Client: My target is the phosphocarrier protein HPr from Fusibacter: MEKNLILTAEAGFHARPASIFAKKAMEYSGDVTITFEGKEINGKSVMSILTLGAVCDSAITIKVVGEEEALMMDQLVEIVETMK

My starting antibody Fv is: VH: DVQLQESGPSLVKPSQTLSLTCSVTGDSIGRKAWSWIRKFPGNRLEYMGFVLGAELTFYNPSLKSRISITRDTSKNQYYLDLNSVTTEDTATYYCANLLPSYWGQGTLVTVSA VL: DIVLTQSPATLSVTPGNSVSLSCRASQSVLSNLHWYQQKSHESPRLLIKYADELVSGIPSRFSGSGSGTDFTLSINSVETEDFGMYFCQQSNDDLLTFGGGTKLEIK

The two are predicted to dock like this:
């Protein structure tokens, strides 16, 4: 399943939320990817998330594929929507 | 026009600590990630790790307990410490940014008795 | 670790001809594969990022393609300044890894 989000954190997808997101995604046995400006990266890697360069007001797409993907998606969306 | 410059000794004895400094000009090291990479004789490149902020580091597992990467924002410098070196640590050491797209010029460090 | 295997190890070419360099990953890296050139006594220079995105200031004779595990760097009409080492590098994992390199030399 896919979900489109707008980053609202003033510093974008920076080190702290990238670490939190990647750590949560690592708990998932399926695939987690993020797409920004046509680049698809591994959502389980802090390094990959940081290289996106997604800033405040960037539109990103989260993709989760696997068992209970809706539950994982809800958890990842909350991390993005509550990052500061 | 970001520039990175390595400095430190060119010769280190086995069992000692290899310590290098990277000086960054043209940008603040503040909230960005900064890396150390080395090139062995024979053209093999090895990613050593990065530092991001004061608290977040990632180290290559092959170097785990031997490596420390730190920074000093007031000097706009970051550092490599590699403990307990052997002759296999002989390499050209580069500082670099995250991806990396900016590289220092490299410094050859020889580990020899 | 994600292993990147570059082939050939050495490629001899007459200037003006075109070449392709291969990089194969041990597992999918999506499009998180980057290409570097390193000439003698110089630092590596980023040419292509994310498989096919030409870096600003790099000549348009360089191009990249591929995704997943199989990637190609192409040089159309090789010039004398293009001789040197070429490395691929992946960023799909927190541990960044490099390929063993391809030496491009004059035939």
């Amino acid at each position: 399943m896919e979900k489109n989000l707008i980053l609202t954190a003033e510093a974008g997808f920076h080190a702290r939320p990238a670490s939190i997101f990647a750590k949560k995604a690592m708990e998932y046995s399926g695939d987690v990817t993020i797409t920004f400006e046509g680049k698809e990266i591994n959502g389980k890697s802090v390094m990959s998330i940081l290289t996106l360069g997604a800033v405040c007001d960037s539109a990103i797409t989260i993709k989760v594929v696997g068992e209970e993907e809706a539950l994982m998606m809800d958890q990842l969306v909350e991390i993005v929507e509550t990052m500061k | 026009d970001v520039q990175l410059q390595e400095s430190g000794p060119s010769l280190v004895k086995p069992s000692q600590t290899l310590s290098l400094t990277c000086s960054v000009t043209g940008d603040s090291i503040g909230r960005k990630a900064w890396s150390w990479i080395r090139k062995f004789p024979g053209n093999r490149l090895e990613y050593m790790g990065f530092v991001l902020g004061a608290e977040l580091t990632f180290y290559n597992p092959s170097l785990k307990s031997r490596i420390s990467i730190t920074r000093d924002t007031s000097k706009n410098q970051y550092y490599l410490d590699l403990n307990s070196v052997t002759t296999e640590d002989t390499a050209t050491y580069y500082c670099a940014n995250l991806l990396p797209s900016y590289w220092g010029q490299g410094t050859l460090v020889t580990v020899s008795a | 670790d994600i292993v990147l295997t570059q082939s050939p190890a050495t490629l001899s070419v007459t200037p003006g001809n075109s070449v392709s360099l291969s990089c194969r990953a041990s597992q999918s890296v999506l499009s998180n594969l980057h290409w570097y050139q390193q000439k003698s006594h110089e630092s590596p220079r980023l040419l292509i990022k994310y498989a096919d995105e030409l870096v600003s200031g790099i000549p348009s004779r360089f191009s990249g393609s591929g995704s997943g595990t199989d990637f190609t760097l192409s040089i159309n009409s090789v010039e004398t300044e293009d001789f040197g080492m070429y490395f691929c590098q992946q960023s799909n994992d927190d541990l960044l890894t490099f390929g063993g390199g391809t030496k491009l030399e004059i035939k």

Where do they meet?

Consultant: The heavy chain covers HPr's helical residues Ala15, Met47, Leu50 and Thr51. The light chain meets its strand at Lys39 to Asn42, plus Ser45 to Ser48 and Thr51. I label antibody residues heavy or light, numbered sequentially along each chain, and call the best design so far the incumbent. However plausible, all these structures and binding effects are computed, not measured.

Client: Explain what heavy Leu99Met + light Leu30Val + light Ser31Arg + light Asp94Ser does to predicted binding. Heavy Leu99 grazes target Thr51, light Ser31 grazes Glu40, and light Leu30 rests against Glu40 and Ile41. Light Asp94 hydrogen-bonds to target Ser45 and the Val46 and Met47 backbone.

Consultant: It is predicted to impair binding severely. No reliable complex emerges, so I can only suspect the loss of the aspartate's bonds.

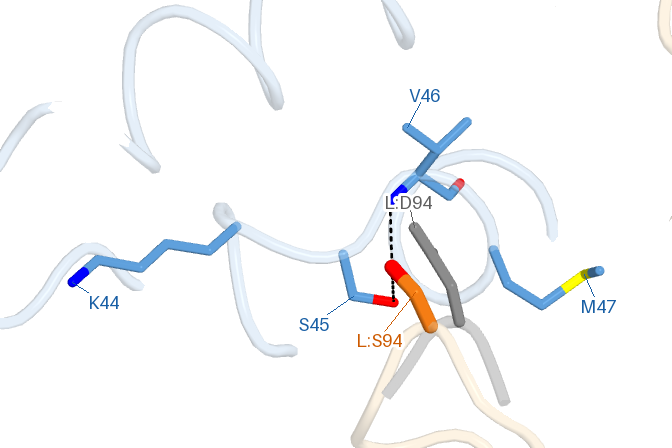
Light Asp94Ser is shown with the old side chain gray, the new one orange, and target Lys44 to Met47 blue. Each close-up shows one of several predicted models, with close polar atoms joined by dashes; the text goes by what most predictions agree on, which may be fewer bonds.

Client: Relative to the incumbent, would heavy Glu55Asp raise or lower predicted binding? The glutamate has no lasting contact with HPr.

Consultant: Neither; predicted binding stays about level. The shorter aspartate also finds no steady partner.

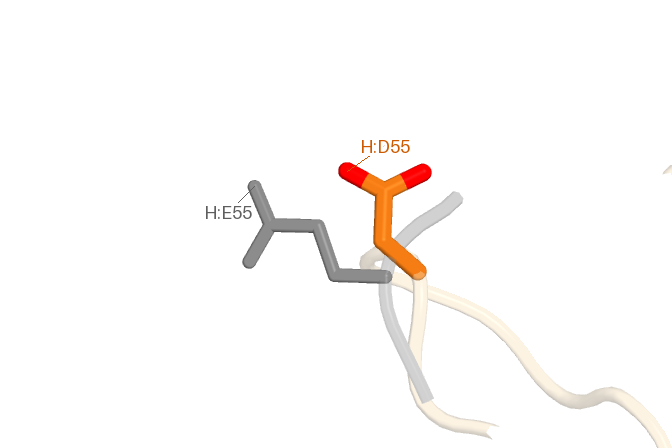
Heavy Glu55Asp has no target residue near enough to draw.

Client: If we introduce light Ser31Arg + Asn32Gly + Tyr50Val + Glu53Thr, should we expect improvement? Light Ser31 grazes target Glu40, whose backbone bonds to light Asn32. Light Tyr50 hydrogen-bonds to target Thr51, and light Glu53 salt-bridges target Lys39.

Consultant: No, expect a decline. Light Arg31 gains a backbone bond to target Glu40, but light Gly32 disengages, light Val50 only packs, and the salt bridge becomes a hydrogen bond. The polar losses probably outweigh the gain.

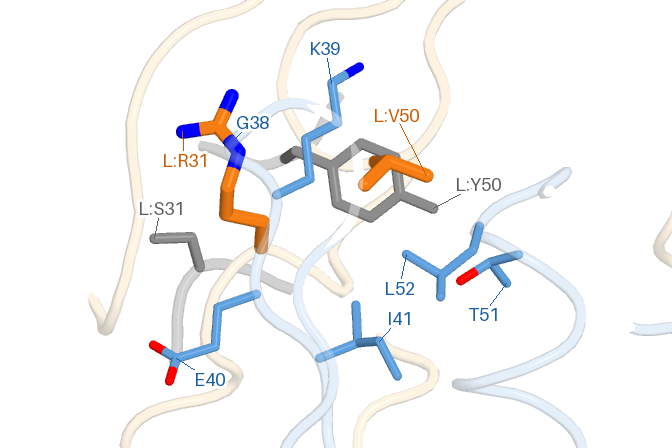
Light Tyr50Val and Ser31Arg appear with target Lys39, Glu40 and Thr51.

Client: What does light Leu30Tyr do? The leucine lies against target Glu40 and Ile41.

Consultant: It impairs predicted binding. The tyrosine touches target Thr33 and Glu40 but leaves Ile41, suggesting that the larger ring fits this hydrophobic spot poorly.

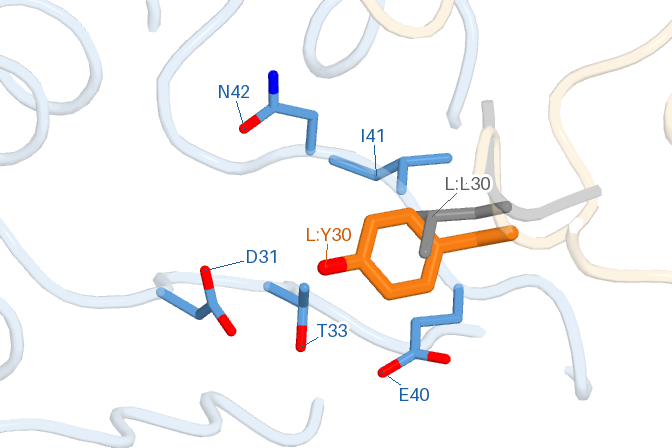
Light Leu30Tyr appears with target Thr33, Glu40 and Ile41.

Client: Would light Leu30Ile + Asp94Leu raise or lower modelled binding? These replace that same leucine and the aspartate that holds target Ser45 to Met47.

Consultant: Lower it sharply, the prediction says, leaving no trustworthy pose. A carboxylate suits the exposed backbone NH groups at the start of a helix, and leucine cannot accept their bonds. That is a plausible cause, though neither mutation is isolated.

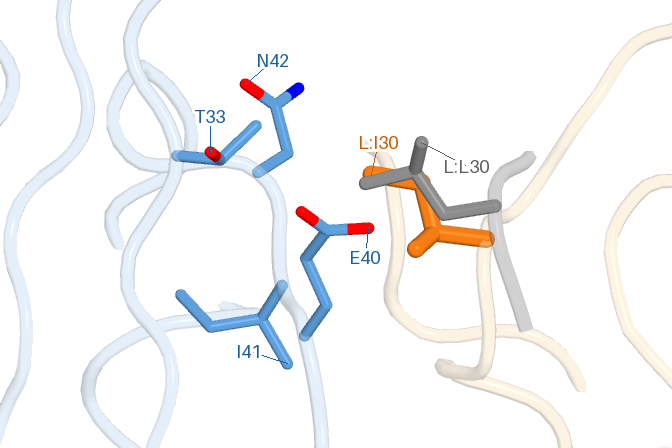
Light Leu30Ile appears with target Glu40 and Ile41.

Client: Should we expect light Asn92Arg to improve the binder? The asparagine's backbone bonds to target Asn42.

Consultant: No, expect no meaningful change. Backbone bonds to target Ser45 and Ser48 are added without evident benefit, and the starting design remains the incumbent.

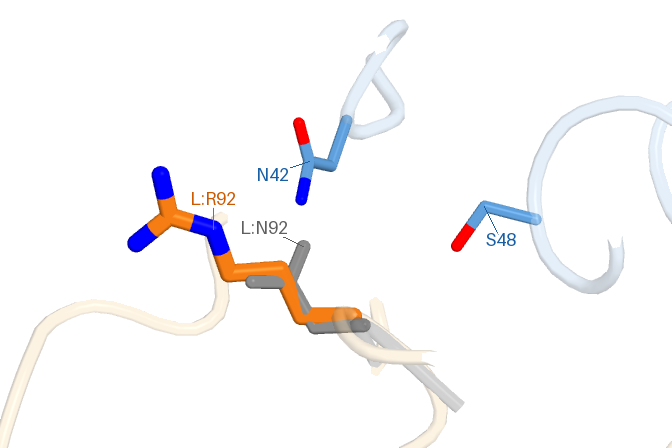
Light Asn92Arg appears with target Asn42 and Ser48.

Client: Explain what light Asn92Tyr does at that same contact.

Consultant: It enhances predicted binding and becomes the incumbent. Its backbone bonds to target Asn42 and Ser48, and it also packs against Asn42. Since arginine makes those bonds too, the packing probably supplies the gain.

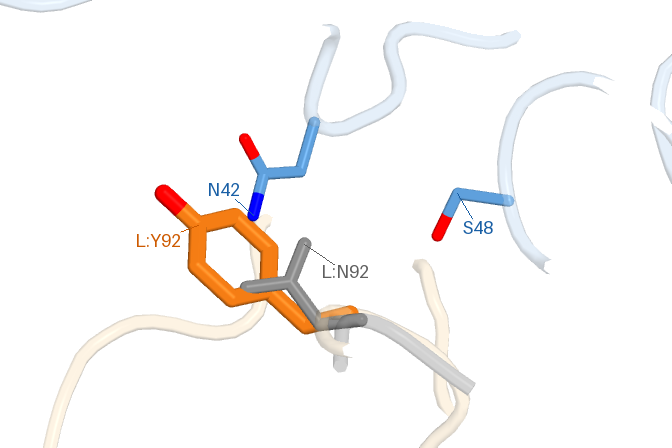
Light Asn92Tyr appears with target Asn42 and Ser48.

Client: Against this incumbent, would light Ser91Asn raise or lower computed binding? The serine's backbone bonds to target Ser48.

Consultant: Neither, by prediction, so it is not kept. Asparagine makes the same bond, which needs no particular side chain.

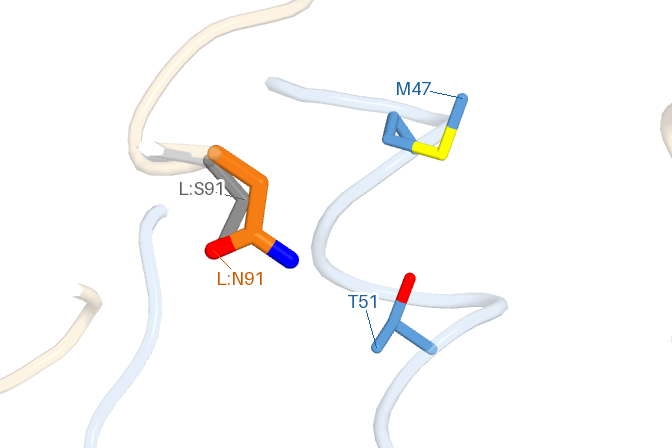
Light Ser91Asn appears with target Met47 and Thr51.

Client: Should we expect improvement from heavy Leu56Met + light Tyr92Leu? Heavy Leu56 brushes target Ser19, and light Tyr92 engages target Asn42 and Ser48.

Consultant: No, expect much the same binding; the incumbent stays. Heavy Met56 settles against target Ser19. Light Leu92 loses the Ser48 bond but still packs against Asn42, so a ring may be unnecessary.

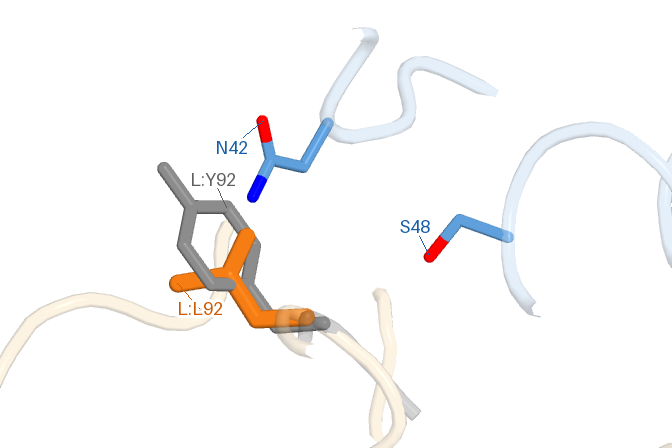
Light Tyr92Leu appears with target Asn42 and Ser48.

Client: Explain the effect of heavy Ala54Pro + light Asn32Ser + light Ser91Asn + light Asp93Asn. Heavy Ala54 has no steady partner. On HPr, light Asn32 contacts Glu40 and Ile41, light Ser91 bonds to Ser48, and light Asp93 skims Asn42, Ser45 and Ser48.

Consultant: This variant enhances modelled binding and becomes the incumbent. Light Asn91 adds a hydrogen bond to target Thr51, which heavy Leu99 now packs against. Light Ser32 retains only faint contacts, but light Ser31 meets target Lys39 and pairs backbones with Glu40. The other two mutated positions gain no contacts. The smaller light Ser32 may let the loops resettle, since light Ser91Asn alone is neutral, but no single mutation can take credit.

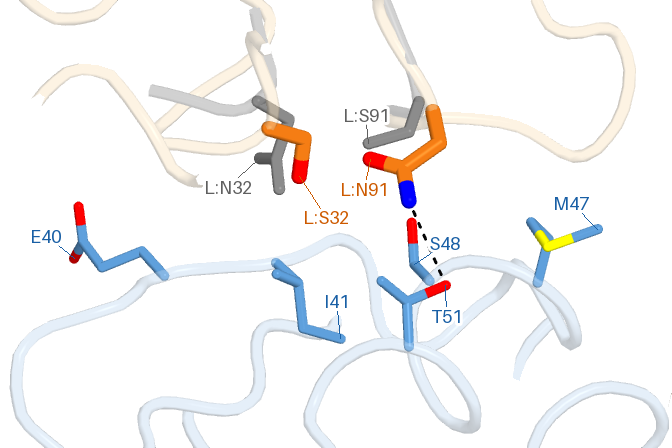
Light Ser91Asn and Asn32Ser appear with target Glu40, Ile41, Ser48 and Thr51.

Client: Would heavy Leu56Ile + heavy Leu99Thr + light Asn91His + light Asp94Ile raise or lower modelled binding? The leucines now touch target Val46 and Thr51 respectively. Light Asn91 bonds to target Ser48 and Thr51, and light Asp94 to Ser45 through Met47.

Consultant: Lower it greatly, according to the prediction. Light His91 preserves its bonds, but light Ile94 loses those to the target's Val46 and Met47 backbone. Both leucine contacts disappear, as does light Ser31's backbone pairing. The aspartate is again a suspect among several.

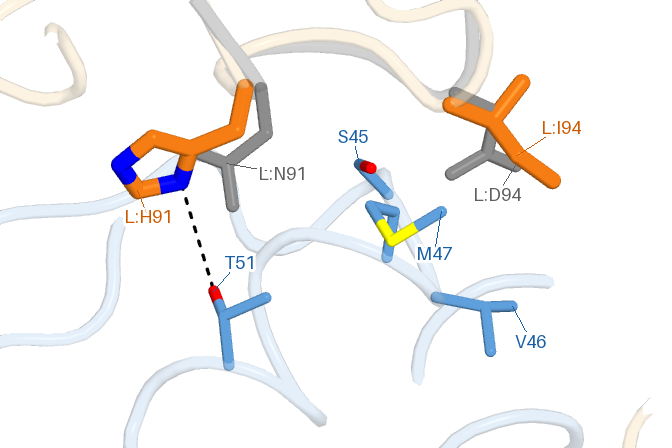
Light Asn91His and Asp94Ile appear with target Ser45, Val46, Met47 and Thr51.

Client: If we introduce heavy Leu56Phe, where leucine touches target Val46, should we expect the binder to improve?

Consultant: No, expect no real change, and the incumbent stands. The ring keeps that contact and reaches target Lys23, but extra packing here apparently adds little.

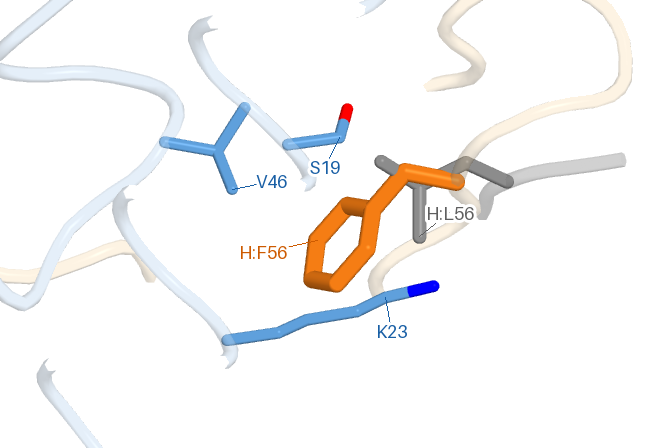
Heavy Leu56Phe appears with target Ser19, Lys23 and Val46.

Client: What does heavy Leu99Val + light Leu30Thr + light Tyr50Phe + light Glu53Ile do? On HPr, heavy Leu99 touches Thr51, light Leu30 touches Glu40 and Ile41, light Tyr50 bonds to the Thr51 and Leu52 backbone, and light Glu53 pairs with Lys39.

Consultant: It badly impairs computed binding. Heavy Val99 still packs, and light Thr30 trades packing for a bond to the target Glu40 backbone, which light Ser31 releases. Light Phe50 and Ile53 stay in contact but lose the hydrogen bonds and salt bridge. Hydrophobic contact seemingly cannot replace these polar links.

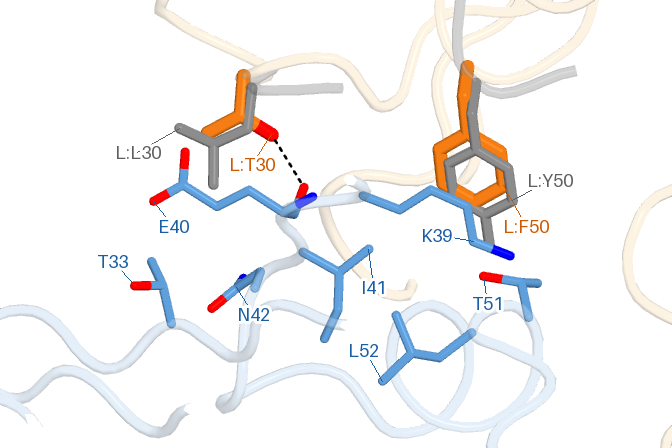
Light Tyr50Phe and Leu30Thr appear with target Lys39, Glu40, Ile41, Thr51 and Leu52.

Client: Would heavy Ala33Gln + heavy Phe50Lys + light Glu53Arg + light Asn93Asp raise or lower predicted binding? On HPr, heavy Ala33 grazes Leu50, heavy Phe50 presses on Met47, light Glu53 pairs with Lys39, and light Asn93 skims Asn42, Ser45 and Ser48.

Consultant: Expect it to fall steeply. There is no dependable structure to inspect, but arginine facing target Lys39 and a charge buried beside Met47 are both plausible causes.

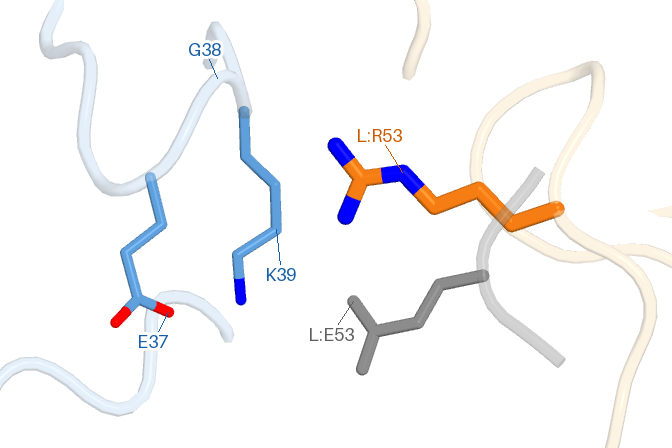
Light Glu53Arg appears with target Glu37, Gly38 and Lys39.

Client: Should we expect heavy Leu98Gly + light Ser31Thr to bring improvement? The leucine covers target Met47, Leu50 and Thr51; the serine touches target Lys39 and bonds to Glu40.

Consultant: No, expect little difference, so the incumbent stays. Heavy Gly98 hardly reaches HPr, while light Thr31 retains a bond to the Glu40 backbone. Heavy Ala33 now meets target Met47 and may compensate, though the contacts don't fully explain this tolerance.

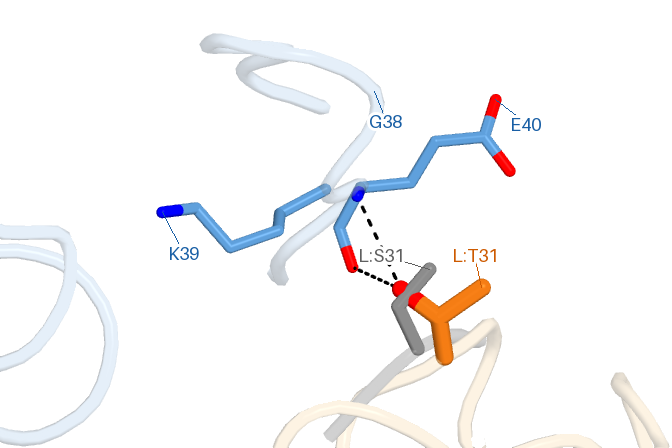
Light Ser31Thr appears with target Gly38, Lys39 and Glu40.

Client: Explain what light Ala51Ile + Leu96Val does. The alanine has no stable contact, and the leucine touches target Met47.

Consultant: It enhances predicted binding and becomes the incumbent. Light Ile51 has no steady partner either, while light Val96 keeps target Met47 and light Asn91 now joins it there. The smaller valine may let the methionine nestle better, but the mutations' contributions cannot be separated.

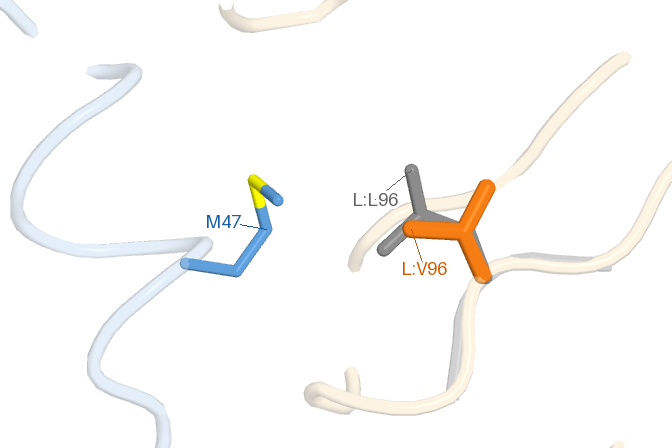
Light Leu96Val appears with target Met47.

Client: Which design is best overall?

Consultant: That incumbent: VH: DVQLQESGPSLVKPSQTLSLTCSVTGDSIGRKAWSWIRKFPGNRLEYMGFVLGPELTFYNPSLKSRISITRDTSKNQYYLDLNSVTTEDTATYYCANLLPSYWGQGTLVTVSA VL: DIVLTQSPATLSVTPGNSVSLSCRASQSVLSSLHWYQQKSHESPRLLIKYIDELVSGIPSRFSGSGSGTDFTLSINSVETEDFGMYFCQQNYNDLVTFGGGTKLEIK

It carries heavy Ala54Pro and light Asn32Ser + Ala51Ile + Ser91Asn + Asn92Tyr + Asp93Asn + Leu96Val. It is predicted to bind far better than the start, with a confidently modelled interface.

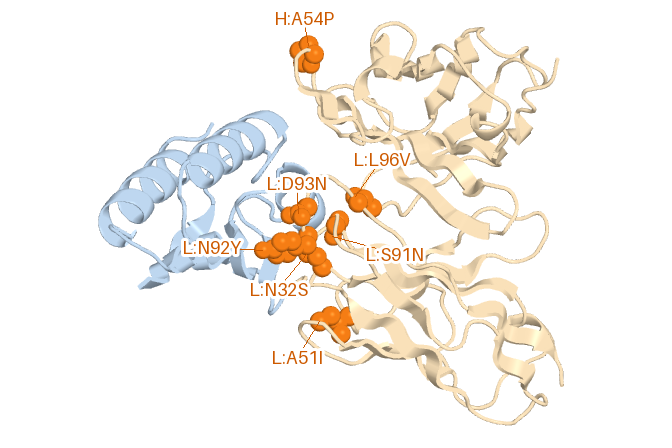
The final complex shows HPr in pale blue, the antibody in pale orange, and changed side chains as orange spheres.

Client: What does this target want from a binder?

Consultant: The predictions favor a largely hydrophobic pocket around target Met47, formed by heavy Tyr47, Phe50 and Leu98 with light Val96 and Asn91, although heavy Leu98 appears replaceable. Around it they favor polar anchors: light Asp94 for target Ser45 to Met47, light Tyr50's hydroxyl for the target Thr51 and Leu52 backbone, and acidic light Glu53 for target Lys39. Along HPr's strand, they prefer light Leu30 against Ile41, a small hydroxyl side chain at light 31 for Glu40, and a packing residue such as light Tyr92 against Asn42.

They argue against tyrosine at light 30. They also disfavor removing the polar anchors or placing positive charge by target Met47 or Lys39, though that evidence comes only from combined mutations.